# Substitutions in an antibody Fv directed at a SPOR domain-containing protein

A methionine opens the chain of the target, a SPOR domain-containing protein from Bacillota, and it is the only loop residue in the site considered here. The rest of the site comprises strands bearing lysines and hydrophobic side chains, and a helical patch with two acidic residues and a phenylalanine.

Target sequence: MWTAIYMVEGAEAAKELGEKLKAEGFLVKVKPFAKEGDNIVYKILVPEFEADDAQTVLIDLGLGY

Starting Fv: VH: QVQLVQSGAEVKKPGASVKVSCKAFGYTFIYNDIHWVRQAPGQGLEWVGWIDPLDGDTNYAQKFQGRVTMTRDTSISTAYMELSRLRSDDTAVYYCARQNEYHSRQDIWGQGTMVTVSS VL: DIQMTQSPSSVSASVGDRVTIACRASESISNRLNWYQQRPGKAPQLLIYAASNLESGVPSRFSGSGSGTDFTLTINSLQPEDFATYYCQQVSRSPSTFGGGTKLEIK

The predicted pose of the binder on its target:
Amino acid sequence: MWTAIYMVEGAEAAKELGEKLKAEGFLVKVKPFAKEGDNIVYKILVPEFEADDAQTVLIDLGLGY
Amino acid sequence: QVQLVQSGAEVKKPGASVKVSCKAFGYTFIYNDIHWVRQAPGQGLEWVGWIDPLDGDTNYAQKFQGRVTMTRDTSISTAYMELSRLRSDDTAVYYCARQNEYHSRQDIWGQGTMVTVSS
Amino acid sequence: DIQMTQSPSSVSASVGDRVTIACRASESISNRLNWYQQRPGKAPQLLIYAASNLESGVPSRFSGSGSGTDFTLTINSLQPEDFATYYCQQVSRSPSTFGGGTKLEIK
């Protein structure tokens, strides 16, 4: 079961965040969510059972608020 | 309106295969996983698996592994579930359902497809 | 696999009654539990997600609570349209699993 934990604009930023979460030991998917003008907003997905731990990592990185 | 429309009822003999379609309307098909859930007559709900329409990735419940194949055609916003080597206890209504992107939940369900397996 | 045990399997009640349905998981699922309503001959409809969040368009007489292994669905002031079967679903781990259902019948 996959769930979104963060939205990020831009493919490079999405890839970078995905790699940081993978380095913390999470399984990560990055999917397009919406197009806002010339930009693509991506959603960052993790397994549902890891979502709370992944959110904690996002907060520690200064993201997720 | 967001909806999922499934193919019609099927009657099959044991040993055959069935392929059920699920066409999406009113949203961008590749943004949400499609789950398949079945319900035998008079019984509860049983999860079969999911497909990610973006890349075609799948996850199947172990009891269906080797007999189920989930595919999609993004050009027509349609997901498919094929179940092979049918037996009488595969008789059920098969539902497709869209997963919402937040808090894993099936927020939109197809109308169901009755598959009857009888000799 | 995570087993979901629903109780009761059926309940008879009258319009205006308050009904509580229980769901127990065989291991902790945090709040990763959904509730569905299924009317006869119809597809399931989502009522509640993440244990306690009401899906858009669902009447406020429905509420959910619980975390970990023990969860409840409460229906305040039953209406005629609420006579249906209710299922819980865990979405914490694959395979996703449903409770056996609770049939709510008119008395």

All structures and binding effects described here are computational predictions rather than laboratory measurements. Numbering is sequential along each chain, not by an antibody scheme. Binder residues are marked heavy or light, and unmarked residues belong to the target. Each mutant is compared with its parent, the best design up to that point.

## Light R32H

When light R32H is introduced into the starting design, predicted binding is essentially unchanged. The CDR-L1 arginine forms salt bridges with target E48 and D52. Histidine gives these up but stays against E48 and hydrogen-bonds to its side chain and backbone, which may compensate. The parent keeps arginine.

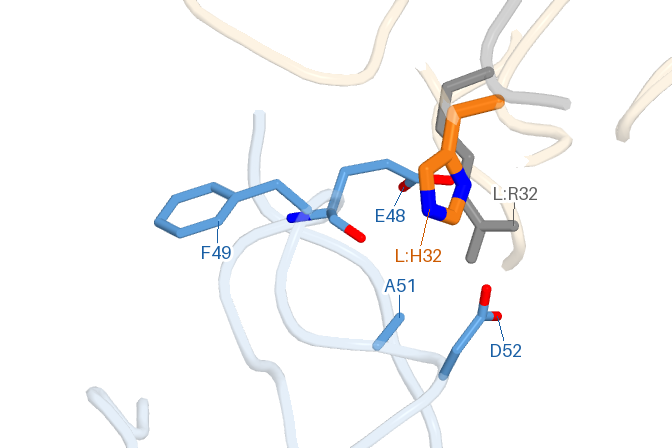
Light R32H is shown with the old side chain in gray, the new one in orange, and target E48, F49, A51 and D52 in blue. In every panel, a dashed line is a polar contact in that particular model; a bond that most other predictions lack is treated as absent in the text.

## Heavy L54Y

Heavy L54Y is predicted to make the binder superior to its parent. Both side chains at this CDR-H2 position rest on target K31 and P32, so the contacts do not readily explain the gain, although a ring may cover that surface more fully. Elsewhere, heavy Y102 reaches F33 and heavy E101 loses its backbone hydrogen bond with A4. The substitution is carried forward.

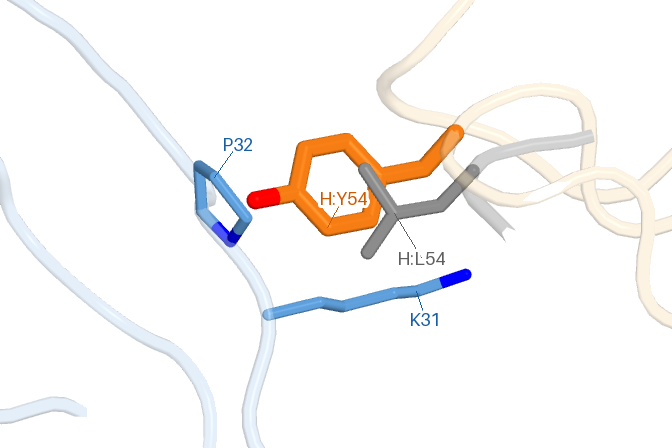
Heavy L54Y is shown beside target K31 and P32.

## Heavy Y54N

Heavy Y54N weakens predicted binding. The short, polar asparagine leaves K31 and only grazes P32, which suggests that this position benefits from a broad surface laid over the lysine's aliphatic stem and the proline ring. Tyrosine stays.

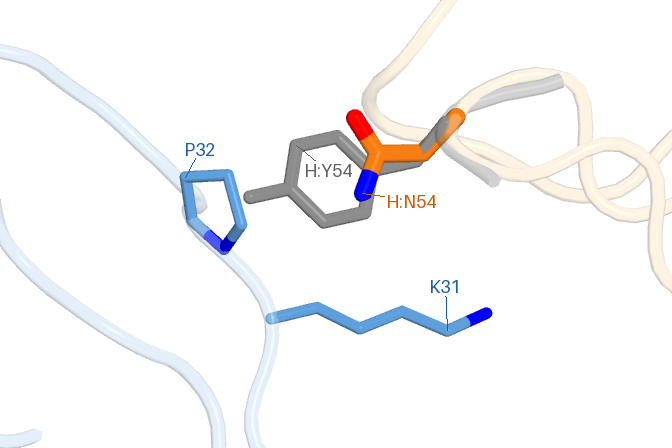
Heavy Y54N is shown with target K31 and P32.

## Heavy S104Y

With heavy S104Y in the parent, computed binding is greatly weakened. The CDR-H3 serine hydrogen-bonds to the backbone of W2 and to E48. The mutant cannot be placed reliably on the target, so crowding by the ring is only a plausible explanation. Serine is retained.

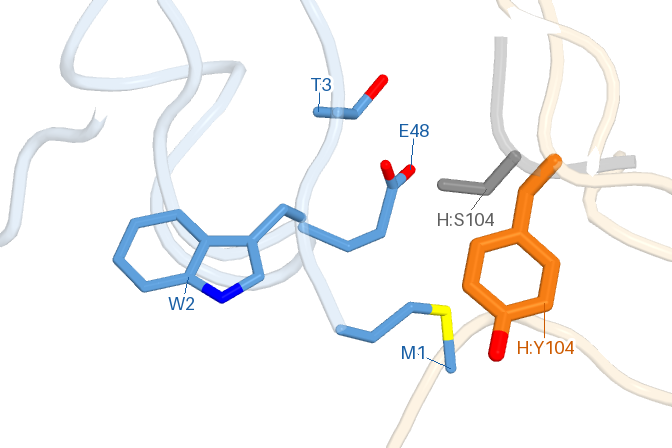
Heavy S104Y is shown among target M1, W2, T3 and E48.

## Heavy Y102F + light S96A

Heavy Y102F + light S96A is expected to bind better than the parent. In CDR-H3, tyrosine contacts M7 and F33, whereas phenylalanine also reaches A4 and K43. In CDR-L3, alanine settles against M1, which serine scarcely meets. Heavy E101 leaves F33 but gains backbone hydrogen bonds with T3 and A4 and a salt bridge with K31, while heavy Q99 loses its bond to the W2 backbone.

Each substitution removes a hydroxyl beside largely nonpolar surface, which may allow closer packing, but their contributions cannot be separated. Both are carried forward.

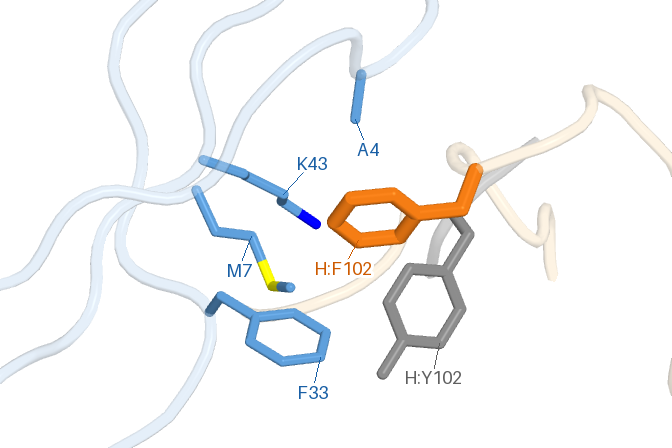
Heavy Y102F is shown with target A4, M7, F33 and K43.

## Light S92Y

Light S92Y improves predicted binding. The CDR-L3 serine makes only glancing contact with M1, E48 and F49. Tyrosine lies against F49, and the two backbones share a hydrogen bond, so aromatic packing probably helps to seat the loop on the helical patch. This mutant becomes the parent.

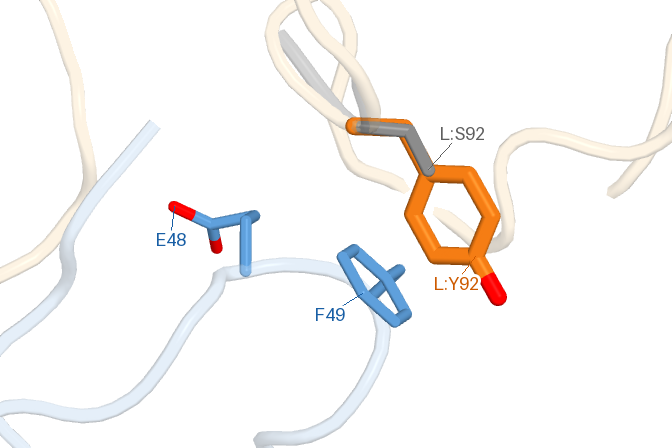
Light S92Y is shown beside target E48 and F49.

## Heavy Y31I

Introducing heavy Y31I leaves modelled binding about the same. The CDR-H1 tyrosine spans P32, F33 and A34, of which isoleucine keeps only F33. The hydrogen bond from this residue's backbone to K43 survives and may matter more than the lost packing. The parent is unchanged.

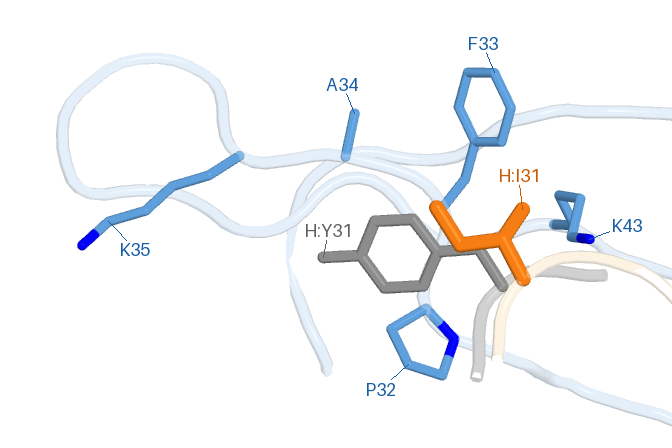
Heavy Y31I is shown with target P32, F33, A34, K35 and K43.

## Heavy Y54L + heavy S104M

In predicted binding, heavy Y54L + heavy S104M is far inferior to the parent. The pair removes the ring over K31 and P32 and the hydroxyl at the position that bonds to W2 and E48. No dependable model of the complex emerges. Leucine has already ranked below tyrosine at heavy 54, and methionine may be too bulky for heavy 104, but the loss cannot be apportioned. Neither is kept.

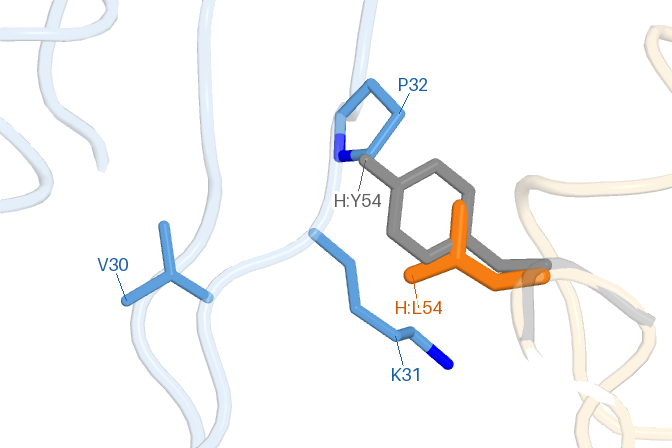
Heavy Y54L is shown near target V30, K31 and P32, with the mutant laid onto the earlier design's pose.

## Heavy Y31L

Heavy Y31L has no appreciable effect on predicted binding. Leucine loses the packing against P32, F33 and A34 altogether, yet the backbone still bonds to K43. Together with the isoleucine mutant, this suggests that the ring contributes little on balance. Tyrosine remains in the parent.

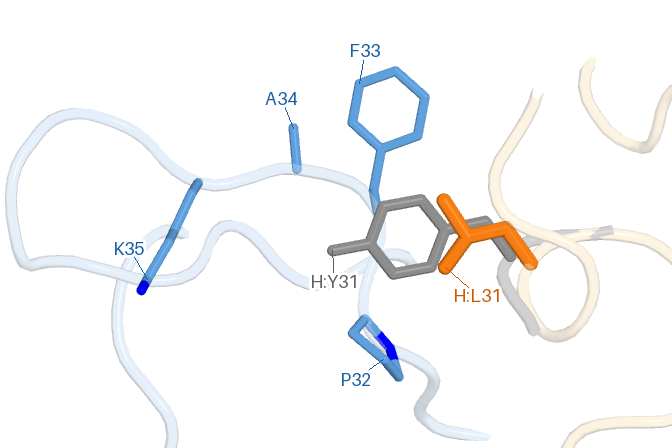
Heavy Y31L is shown alongside target P32, F33, A34 and K35.

## Heavy S104N

When heavy S104N enters the parent, computed binding is essentially unchanged. Asparagine preserves the hydrogen bonds to the W2 backbone and E48 and adds contact with M1, although light Y92 loses its backbone bond with F49. A compact polar side chain can apparently do the serine's work. The substitution is not adopted.

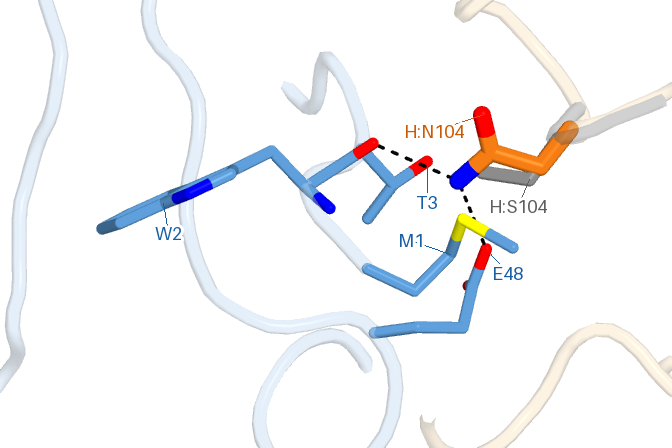
Heavy S104N is shown among target M1, W2, T3 and E48.

## Light R32N

Light R32N is predicted to leave the binder far inferior to the parent. Asparagine still touches E48, but both salt bridges disappear, as does the backbone bond between light Y92 and F49. Histidine, tolerated in an earlier parent, hydrogen-bonds to E48, so the likely requirement is a polar link to the acidic patch, which asparagine here fails to make. Arginine stays.

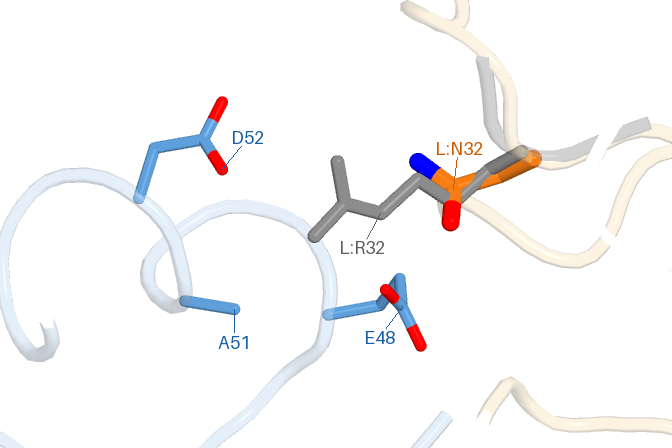
Light R32N is shown with target E48, A51 and D52.

## Heavy S104R

Heavy S104R sharply weakens predicted binding. Arginine keeps the bond to the W2 backbone and lies against M1 and E48, but forms neither a hydrogen bond nor a salt bridge with that glutamate. Heavy H35 loses contact with M1 and light Y92 its backbone bond with F49, while heavy D55 gains a salt bridge with K29. The long side chain probably disturbs its neighbours despite its complementary charge. Serine is retained.

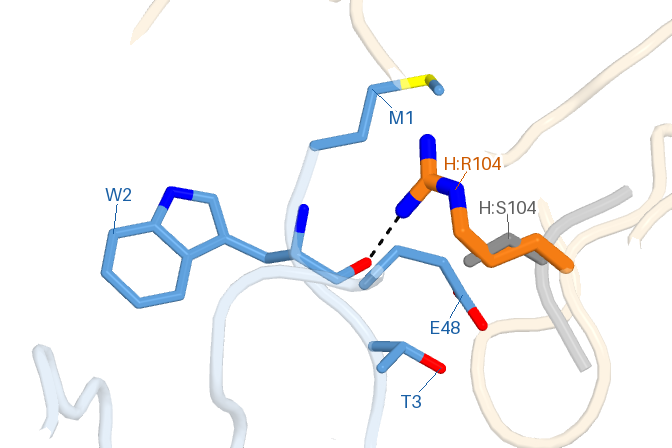
Heavy S104R is shown with target M1, W2, T3 and E48.

## Light S94D

When light S94D is introduced, modelled binding improves. The CDR-L3 serine hardly reaches M1, whereas aspartate hydrogen-bonds to its backbone. A carboxylate plausibly suits the positively charged amino terminus of the chain as modelled. Heavy W50 and heavy S104 also gain contact with M1, and heavy Q99 recovers its bond to the W2 backbone. The substitution is carried forward.

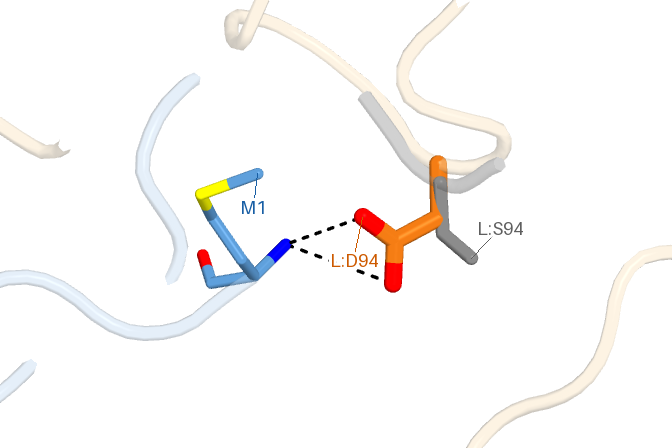
Light S94D is shown beside target M1.

## Heavy Q99G + light R93S

Heavy Q99G + light R93S is expected to bind far less well than the parent. The CDR-H3 glutamine touches M1 and bonds to the W2 backbone, and the CDR-L3 arginine rests on F49. Neither replacement holds a consistent contact. Heavy W50 also leaves M1, and heavy S104 loses a hydrogen bond to T3. Either truncation, or both, could be responsible, and neither is kept.

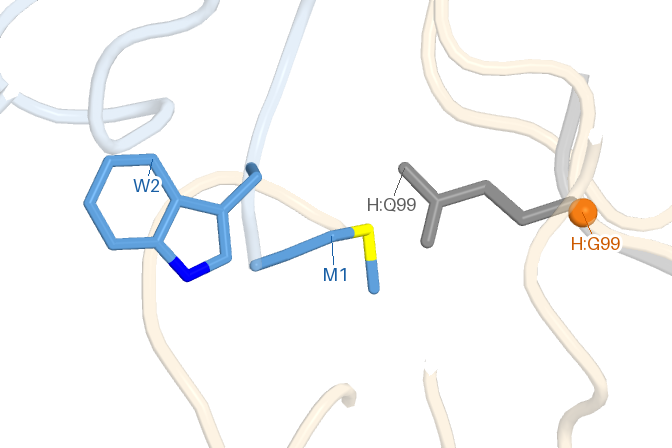
Heavy Q99G is shown with target M1 and W2.

## Light D94I

Light D94I weakens predicted binding. Isoleucine packs against M1 but cannot replace the hydrogen bond to its backbone. The contacts of heavy W50 with M1 and heavy S104 with T3 also lapse. Polar recognition of the terminus appears to be worth more here than added hydrophobic surface, and aspartate stays.

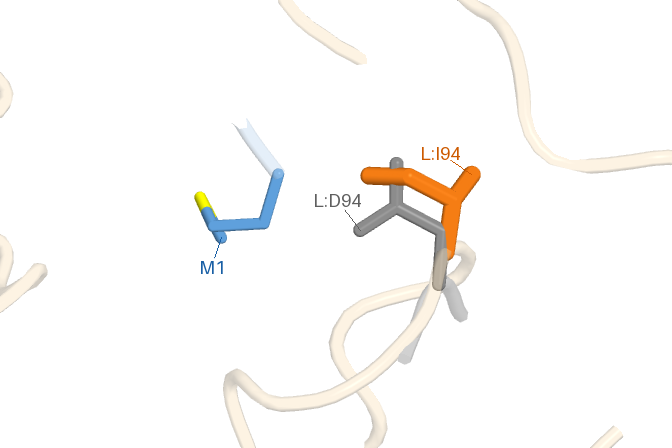
Light D94I is shown next to target M1.

## Heavy L54Y + heavy Y102F + light S92Y + light S94D + light S96A

The best design overall combines these five substitutions and is predicted to bind far better than the starting Fv, with a confidently modelled interface.

Final Fv: VH: QVQLVQSGAEVKKPGASVKVSCKAFGYTFIYNDIHWVRQAPGQGLEWVGWIDPYDGDTNYAQKFQGRVTMTRDTSISTAYMELSRLRSDDTAVYYCARQNEFHSRQDIWGQGTMVTVSS VL: DIQMTQSPSSVSASVGDRVTIACRASESISNRLNWYQQRPGKAPQLLIYAASNLESGVPSRFSGSGSGTDFTLTINSLQPEDFATYYCQQVYRDPATFGGGTKLEIK

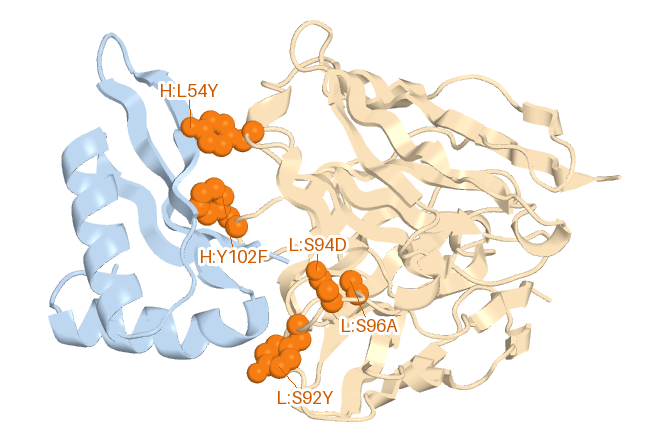
The final complex is shown with the target in pale blue, the binder in pale orange, and the side chains that differ from the start as orange spheres.

The predictions favor a binder that closely surrounds the target's amino terminus. Heavy H35, W50 and Q99 and light V91 pack around M1, while aspartate at light 94 and a small polar residue at heavy 104 supply hydrogen bonds. On the helical patch, they favor an aromatic residue at light 92 against F49, with light R93 alongside, and a side chain at light 32 that bonds to E48, such as arginine or histidine.

Along the strands, the preferred design places tyrosine at heavy 54 and phenylalanine at heavy 102, the latter assessed only together with alanine at light 96. Heavy D33, D52, D57 and E101 pair with the target's lysines, although none is varied here. Heavy 31 accepts aromatic or branched aliphatic side chains alike. The predictions argue against bulk at heavy 104, asparagine at heavy 54 or light 32, a hydrophobic replacement for light D94, and shortening heavy Q99 and light R93 together.